# Swapping side chains on a minibinder for a mitochondrial translocase subunit

The target is a mitochondrial import inner membrane translocase subunit from Clupeocephala, possibly just one domain of it: MDGFDNLSASEKAEATELQRMIAVEQQKAQFQAQVHSFTDVCWDKCVDTPGSKLDYRTETCLVSCVERFIDTTLSITNRFTQMVQKGTQ

The starting binder has 73 residues: MKKETLRAKISTYRIVMRAMFKRLEEPEYPADFTEDDILKLYIKTLLEEYPEDREEIIEFLKEEGYEKFLKGL

The two are predicted to dock like this:
């Protein structure tokens, strides 16, 4: 147990699981960053004067704005997923 | 920033987030990633980016029912 590379099979399995959880956390951070980025862009396009409540037309504008940007984000995510799947073989 | 602007920014973020979740119901991200997880991260980001507005952000979160996210302070 005093070796620096002395990891048991159980410890290696725990390290692999930790790396998977880190990758999931990175995906969550990427998604949040995309939400933040879309919010900034769509705010500038759709929100003229902030009031106490966003009206129906502003919400519709925001939803449409998001839909236009989702295709770009999905294209990038799909390419990353395809690259990982190719790497398993 | 003004409370009205902060309220509008959080409301916009929620609308954008919900639109993205509904549009992306395909399994392109972890299925256990919930709206609450994203809002919790956004709240942490707001507190870090606007330290001078911390009290106003906390008061707003209490008004909107996100008080349980503050228990982890």
């Amino acid at each position: 147990m005093d070796g620096f590379d002395n990891l048991s099979a159980s410890e290696k399995a725990e390290a692999t699981e930790l790396q998977r959880m880190i990758a999931v956390e990175q995906q969550k951070a990427q998604f949040q960053a995309q939400v933040h980025s879309f919010t900034d862009v769509c705010w500038d396009k759709c929100v003229d004067t902030p009031g106490s409540k966003l009206d129906y037309r502003t919400e519709t504008c925001l939803v449409s704005c998001v839909e236009r940007f989702i295709d770009t984000t999905l294209s990038i995510t799909n390419r990353f997923t395809q690259m990982v799947q190719k790497g398993t073989q | 920033m003004k409370k009205e602007t902060l309220r509008a920014k959080i409301s916009t973020y929620r609308i954008v987030m919900r639109a993205m979740f509904k549009r992306l119901e395909e399994p392109e991200y972890p299925a256990d990633f919930t709206e609450d997880d994203i809002l919790k991260l956004y709240i942490k980001t707001l507190l870090e980016e606007y330290p001078e507005d911390r009290e106003e952000i906390i008061e707003f979160l209490k008004e909107e029912g996100y008080e349980k996210f503050l228990k982890g302070l």

The site is mostly helical. The binder's first helix lies along target Trp43, Leu62, Val66, Phe38 and Val35, while the following loop and second helix gather around target Lys28, Phe31 and Gln32. All structures and outcomes here come from computation, not from experiments.

## Ala19Val

Binder Ala19, in the first helix, touches target Val63 and Val66. Does valine leave predicted binding intact?

Yes, essentially untouched. Valine meets the same pair, so the extra bulk seems to add little. The starting design remains the running best.

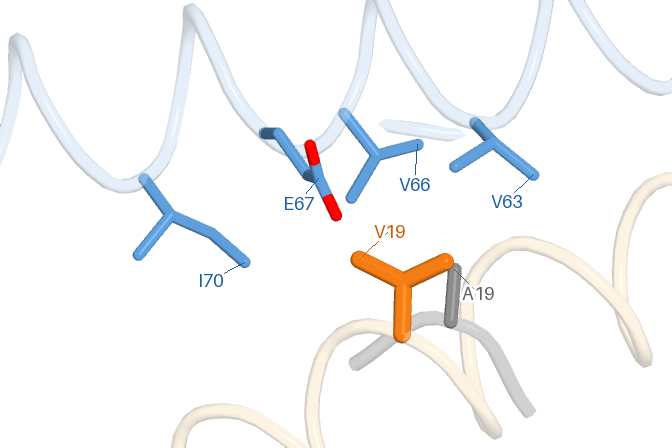
Ala19Val beside target Val63 and Val66, with the old side chain gray, the new one orange and target residues blue. In every panel, a dashed line is a polar contact in that particular model; the text goes by what most predictions agree on, which may be fewer bonds.

## Val16Phe

Binder Val16 sits against target Phe38 and Val66. Is phenylalanine predicted to be better, worse or a tie?

Far worse. No reliable bound structure emerges, so contacts cannot explain it, though the ring may be too large for this spot. Valine stays.

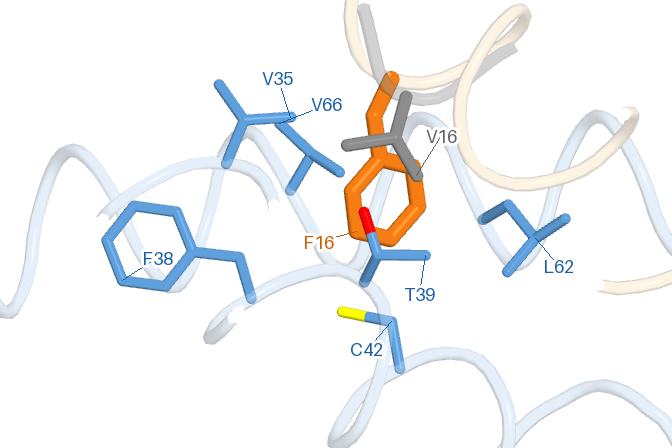
Val16Phe among target Val35, Phe38, Leu62 and Val66.

## Tyr29Ile

Tyr29, in the binder's loop, leans on target Phe31. What happens to predicted affinity with isoleucine?

It rises, making this variant the running best. Isoleucine keeps that contact, while binder Met20 loses target Ile70. A smaller nonpolar group may suit the loop, but the contacts leave the gain unexplained.

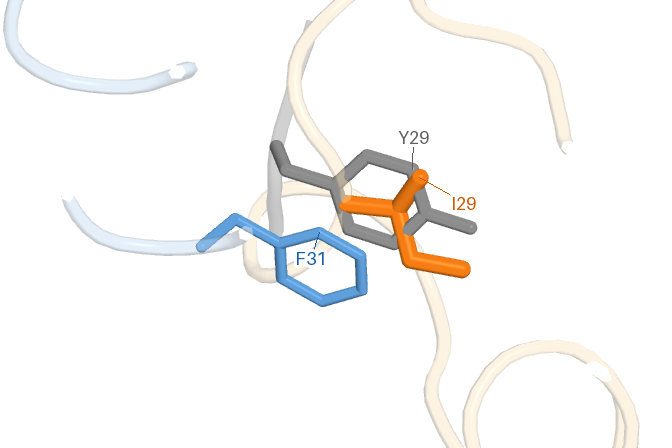
Tyr29Ile next to target Phe31.

## Tyr13Phe

Binder Tyr13 lies against target Val35, His36 and Thr39. True or false: phenylalanine is predicted to bind about equally well?

False; it does better and is carried forward. The ring keeps its partners, binder Arg23 reaches target Glu67, and binder Ile38's backbone hydrogen-bonds to target Gln32. Dropping the hydroxyl may spare the cost of burying a polar group.

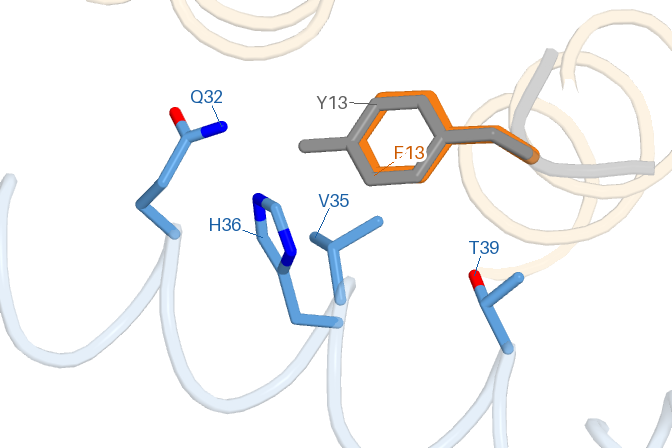
Tyr13Phe with target Val35, His36 and Thr39.

## Lys9Glu/Phe13Met/Phe21Arg/Leu41Met

Binder Lys9 touches target Trp43, Phe13 covers the Val35 patch, Phe21 meets target Phe31 and Leu41 meets target Gln32. Are these swaps bad news?

Yes, predicted binding suffers. Glu9 sits near the like-charged target Asp40, Met13 keeps only target Val35, and Arg21 just grazes target Phe31; Met41 holds its contact. Repulsion and lost ring packing could both contribute.

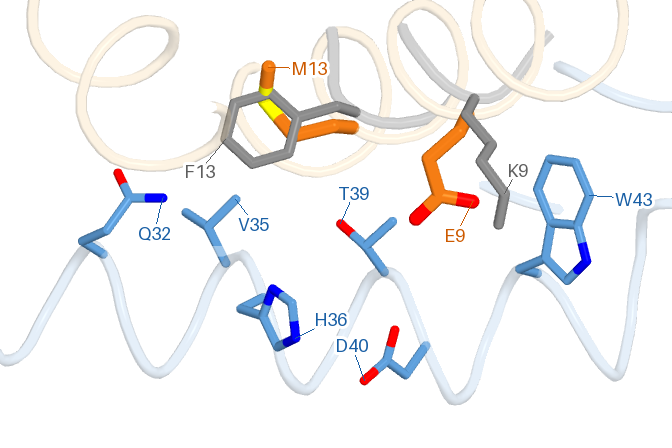
Phe13Met and Lys9Glu near target Val35, Asp40 and Trp43.

## Leu24Ala

Binder Leu24 bridges target Phe31, Ile70 and Leu74. Does alanine leave predicted binding intact?

No, it impairs it. Alanine is probably too short to reach this hydrophobic cluster, and a new salt bridge from binder Asp32 to target Lys28 does not compensate.

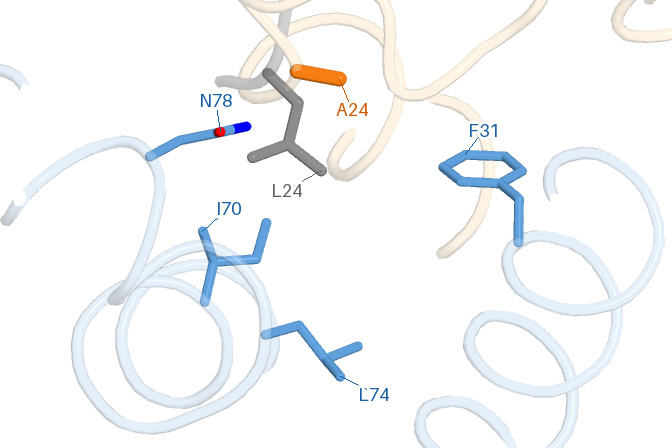
Leu24Ala facing target Phe31, Ile70 and Leu74.

## Thr5Val

Binder Thr5 rests on target Trp43 and Pro50. Does valine come out better, worse or tied?

A predicted tie, so the running best stands. The similarly shaped valine keeps both contacts, suggesting the hydroxyl matters little.

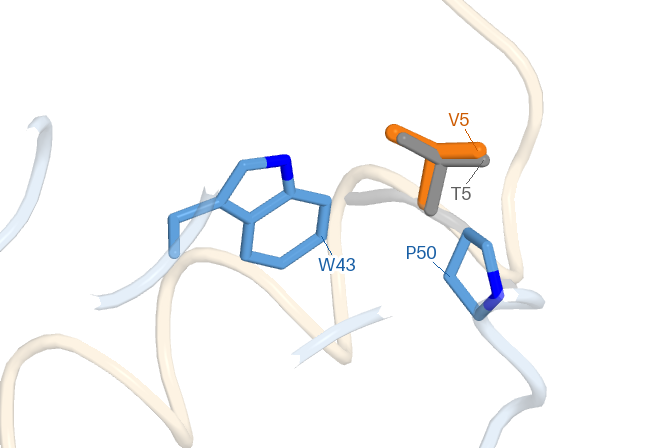
Thr5Val beside target Trp43 and Pro50.

## Glu4Tyr/Thr12Tyr/Glu28Ala/Tyr42Trp

Binder Glu4 touches target Gly51, Thr12 target Trp43 and Leu62, Glu28 target Asn78, and Tyr42 target His36. How does predicted affinity respond to these swaps?

It falls sharply. Tyr4 shifts to target Pro50 and Ser52, Ala28 loses contact and Trp42 keeps its partner. Tyr12 reaches further, to target Val47, Leu54 and Thr58, but binder Val16 loses target Phe38 and Ile38's hydrogen bond goes. Added bulk may unseat the helix, though no swap is isolated.

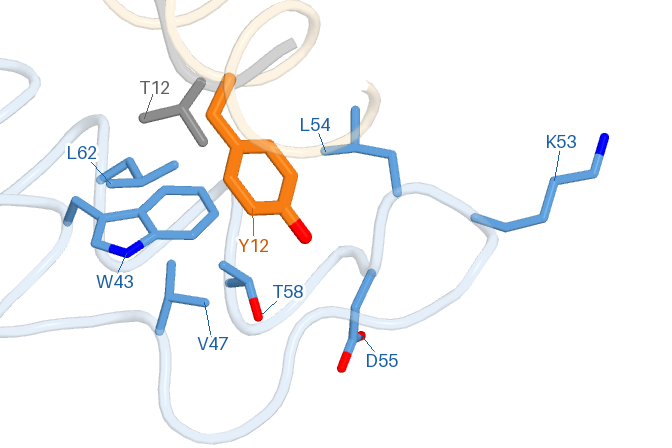
Thr12Tyr among target Trp43, Val47, Leu54 and Leu62.

## Ala8Gly/Phe21Trp/Leu24Glu/Glu28Pro

Binder Ala8 touches target Trp43 and Pro50, Phe21 and Leu24 share target Phe31, and Glu28 meets target Asn78. Is this variant predicted to match the running best?

No, it does worse. Trp21 still meets target Phe31, but Gly8 and Pro28 only brush the target, and Glu24 loses the hydrophobic cluster. That echoes Leu24Ala, although glycine could also loosen the helix.

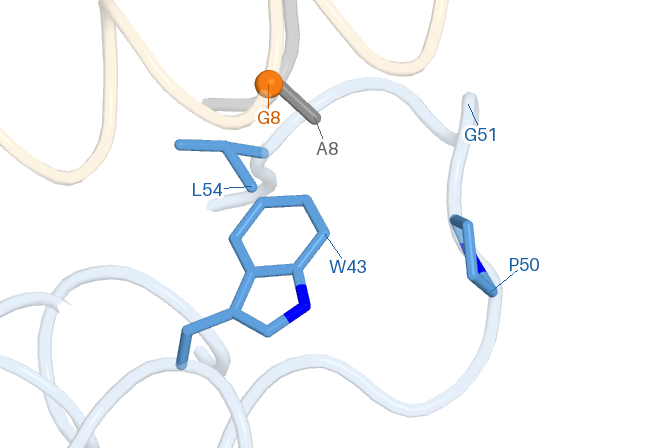
Ala8Gly near target Trp43, Pro50 and Leu54.

## Phe33Asp

Phe33, in the binder's loop, lies against target Lys28 and Phe31. Is aspartate bad news?

Yes, predicted binding drops. Asp33 finds no lasting partner, and binder Ile29 and Pro30 lose contacts too, despite a new salt bridge from binder Asp37 to target Lys28. The ring probably anchors the loop.

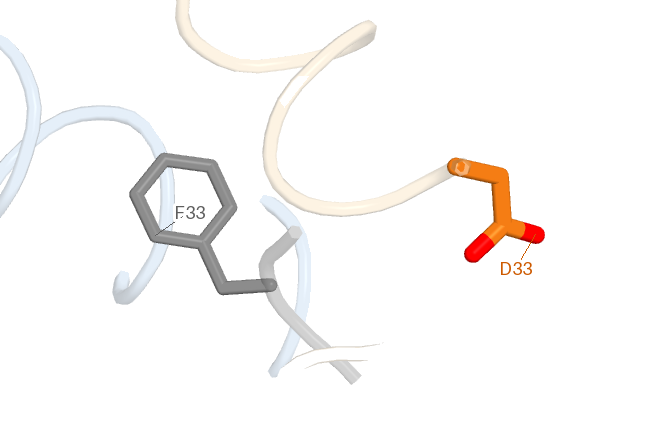
Phe33Asp, with the old binder overlaid on the new pose and no target residue near enough to draw.

## Ile15Val

Binder Ile15 touches target Glu59 and Leu62. Does predicted binding survive the trim to valine?

Yes, essentially unchanged. Valine reaches both partners, so the extra carbon seems dispensable. The running best keeps isoleucine.

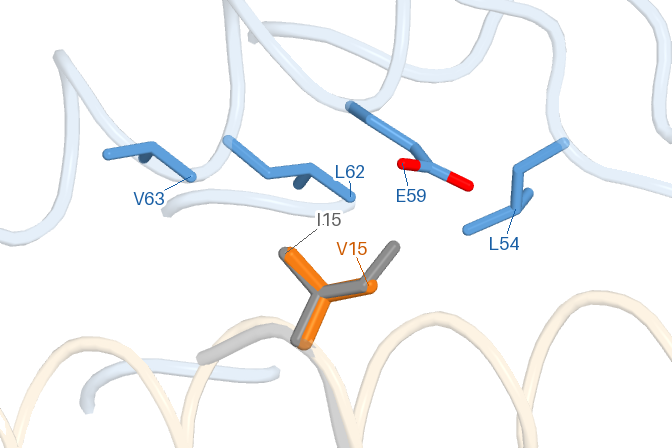
Ile15Val beside target Glu59 and Leu62.

## Ile15Leu/Met17Phe/Ala19Ile/Phe33Tyr

Binder Ile15 and Ala19 line the target's Glu59 to Val66 stretch, Met17 grazes target Val35, and Phe33 meets target Lys28 and Phe31. Are these swaps better, worse or a tie?

Far worse in the prediction. Leu15 adds target Val63, Phe17 meets target Phe31 and Val35, Ile19 keeps its partners, and Tyr33 trades target Phe31 for a hydrogen bond to Gln32. Yet binder Phe13 loses target His36 and Thr39, and Val16 loses target Phe38. Together, the swaps may crowd out existing packing.

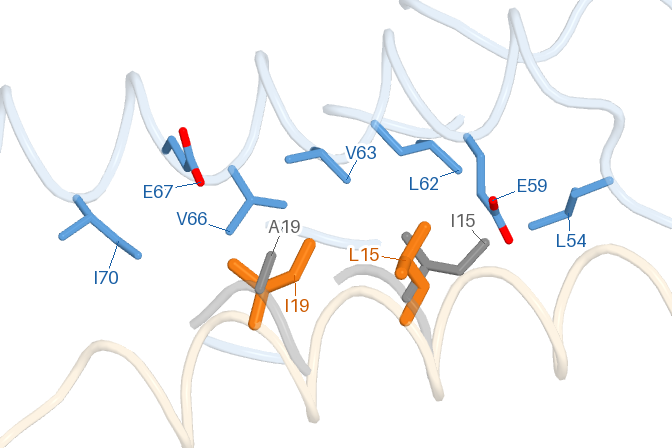
Ile15Leu and Ala19Ile along target Glu59, Leu62, Val63 and Val66.

## Lys9Arg/Phe21Leu/Pro30Ser/Leu41Phe

Binder Lys9, Phe21 and Leu41 touch target Trp43, Phe31 and Gln32 respectively, while Pro30 spans target Gln27, Lys28 and Phe31. What do these swaps do to predicted affinity?

It falls. Arg9, Leu21 and Phe41 keep their partners, but Ser30 loses touch. Giving up proline's packing and rigidity is a plausible cause, untested on its own.

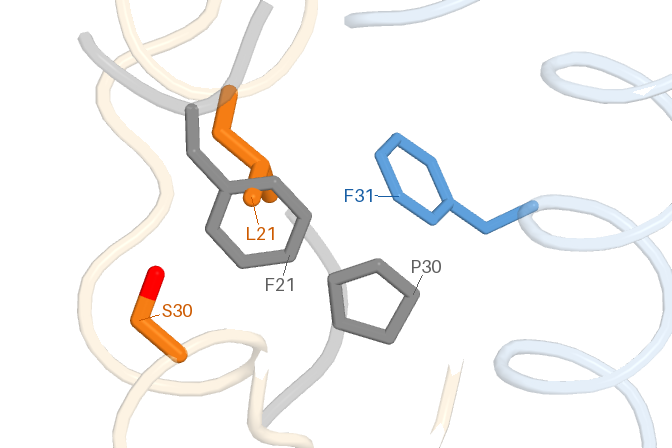
Pro30Ser and Phe21Leu near target Phe31, with the old binder overlaid on the new pose.

## Glu4Asp

Binder Glu4 touches Gly51 in a target loop. True or false: aspartate is predicted to bind about equally well?

True. Asp4 keeps that contact and adds target Ser52, and this peripheral position seems to accept either acid. The running best is unchanged.

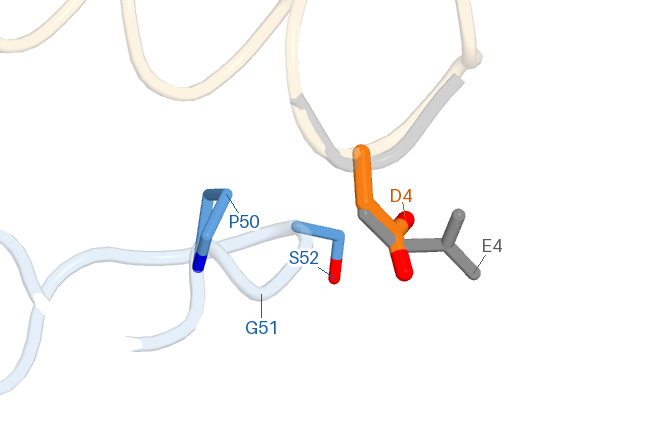
Glu4Asp beside target Gly51 and Ser52.

## Phe33Lys

Binder Phe33 rests on target Lys28 and Phe31. Is a positive charge here bad news?

Yes, predicted binding suffers. Lys33 makes no stable contact, and binder Leu24 and Ile29 slip off target Phe31. Since both charges fare poorly, losing the ring is the likely common cause.

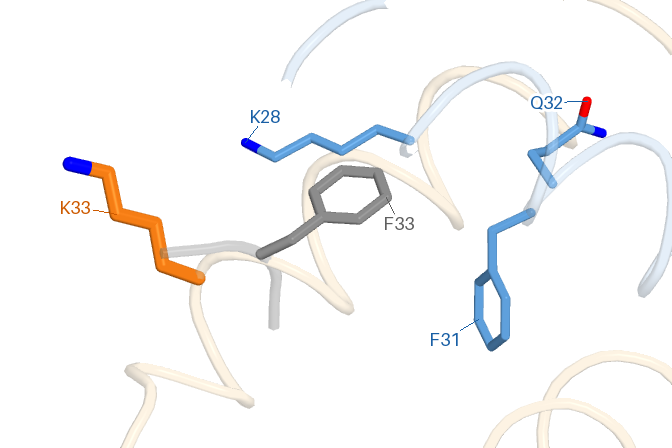
Phe33Lys near target Lys28, Phe31 and Gln32.

## Pro30Lys/Asp32His/Phe33Asn/Tyr42Phe

Binder Pro30 and Phe33 both touch target Lys28 and Phe31, Asp32 grazes target Lys28, and Tyr42 meets target His36. Do these swaps leave predicted binding intact?

No, they impair it severely. Lys30 loses contact, His32 meets target Val24 and Lys28, and Asn33 and Phe42 keep their partners. Asparagine probably substitutes poorly for a ring, but the blame cannot be divided.

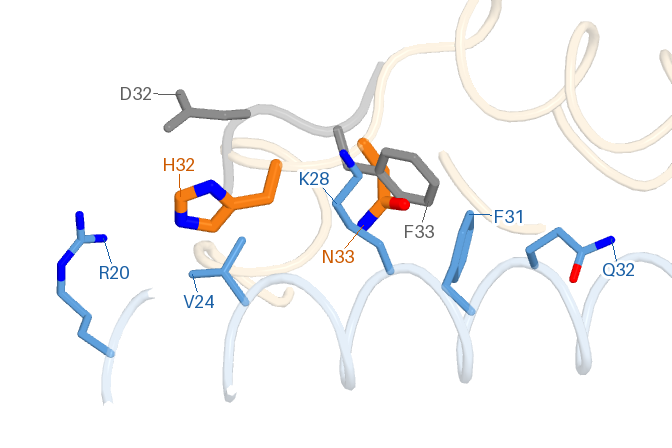
Phe33Asn and Asp32His near target Val24, Lys28 and Phe31.

## Thr5Val/Ala31Leu/Leu61Ala/Phe69Val

Binder Thr5 touches target Trp43 and Pro50, Ala31 grazes target Lys28, and Leu61 and Phe69 sit in later helices, off the interface. Is this variant better, worse or a tie?

Better in the prediction, and it becomes the running best. Val5 only brushes its partners, and the other new residues make no lasting target contact. Binder Thr12 gains target Thr39 and Phe33 gains target Gln27, while Ile29 leaves target Phe31 and Leu24 leaves target Ile70. Thr5Val alone tied, so the other swaps may help indirectly; the contacts do not settle it.

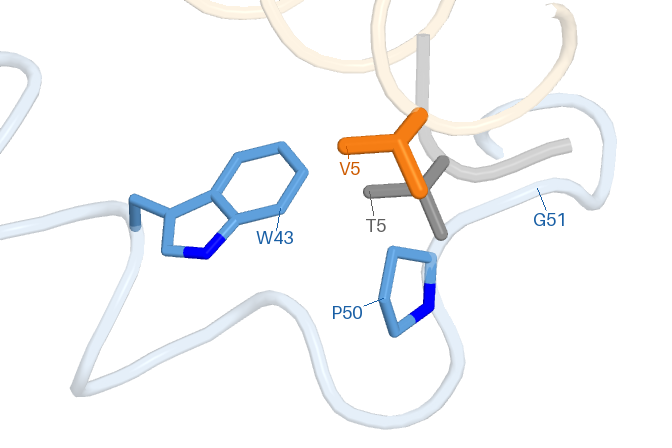
Thr5Val beside target Trp43, Pro50 and Gly51.

## Lys68His

Binder Lys68, in the fourth helix, has no regular target partner. What happens to predicted affinity with histidine?

It holds steady, probably because histidine also stays off the interface. Lysine remains.

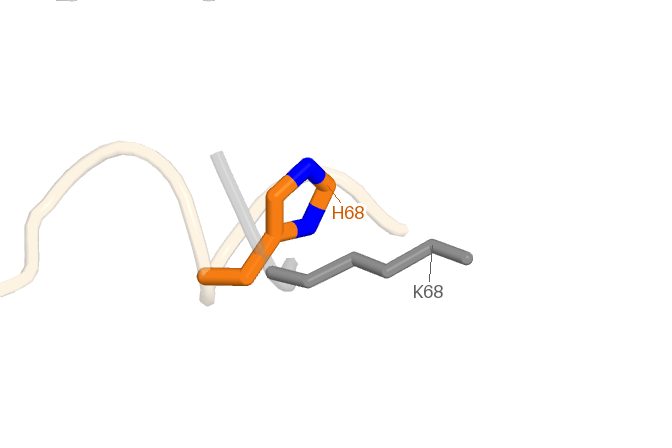
Lys68His, with no target residue near enough to draw.

## What this target wants

The best design carries Thr5Val/Tyr13Phe/Tyr29Ile/Ala31Leu/Leu61Ala/Phe69Val and is predicted to bind far better than the start, with a confidently modelled interface: MKKEVLRAKISTFRIVMRAMFKRLEEPEIPLDFTEDDILKLYIKTLLEEYPEDREEIIEFAKEEGYEKVLKGL

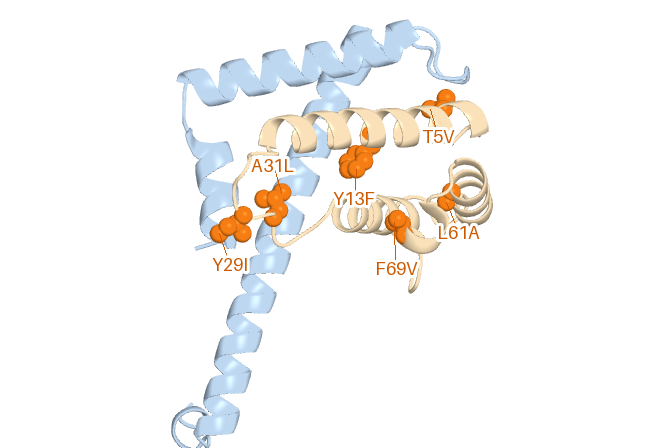
The final complex, with the target pale blue, the binder pale orange and side chains that differ from the start as orange spheres.

The predictions favor a snug, largely nonpolar first helix. That means compact valine at binder position 16 against target Phe38 and Val66, and phenylalanine over tyrosine at 13 against target Val35 and His36. Binder Thr12, which meets target Trp43 and Leu62, is probably best kept small.

Around target Phe31, they favor leucine at binder position 24 and phenylalanine at 33, with isoleucine preferred to tyrosine at 29. Binder Met20, Phe21 and Ile38 also pack there, and Arg23 forms a salt bridge with target Asp71, though none was tested alone. Binder positions 4, 5, 15, 19 and 68 tolerate the modest swaps tried singly.

The predictions argue against a ring at binder position 16, a stub at 24 and either charge at 33. Combined swaps suggest, less firmly, avoiding an acid near target Asp40, the loss of binder Pro30, and several enlargements at once, since new contacts can come at the cost of existing ones.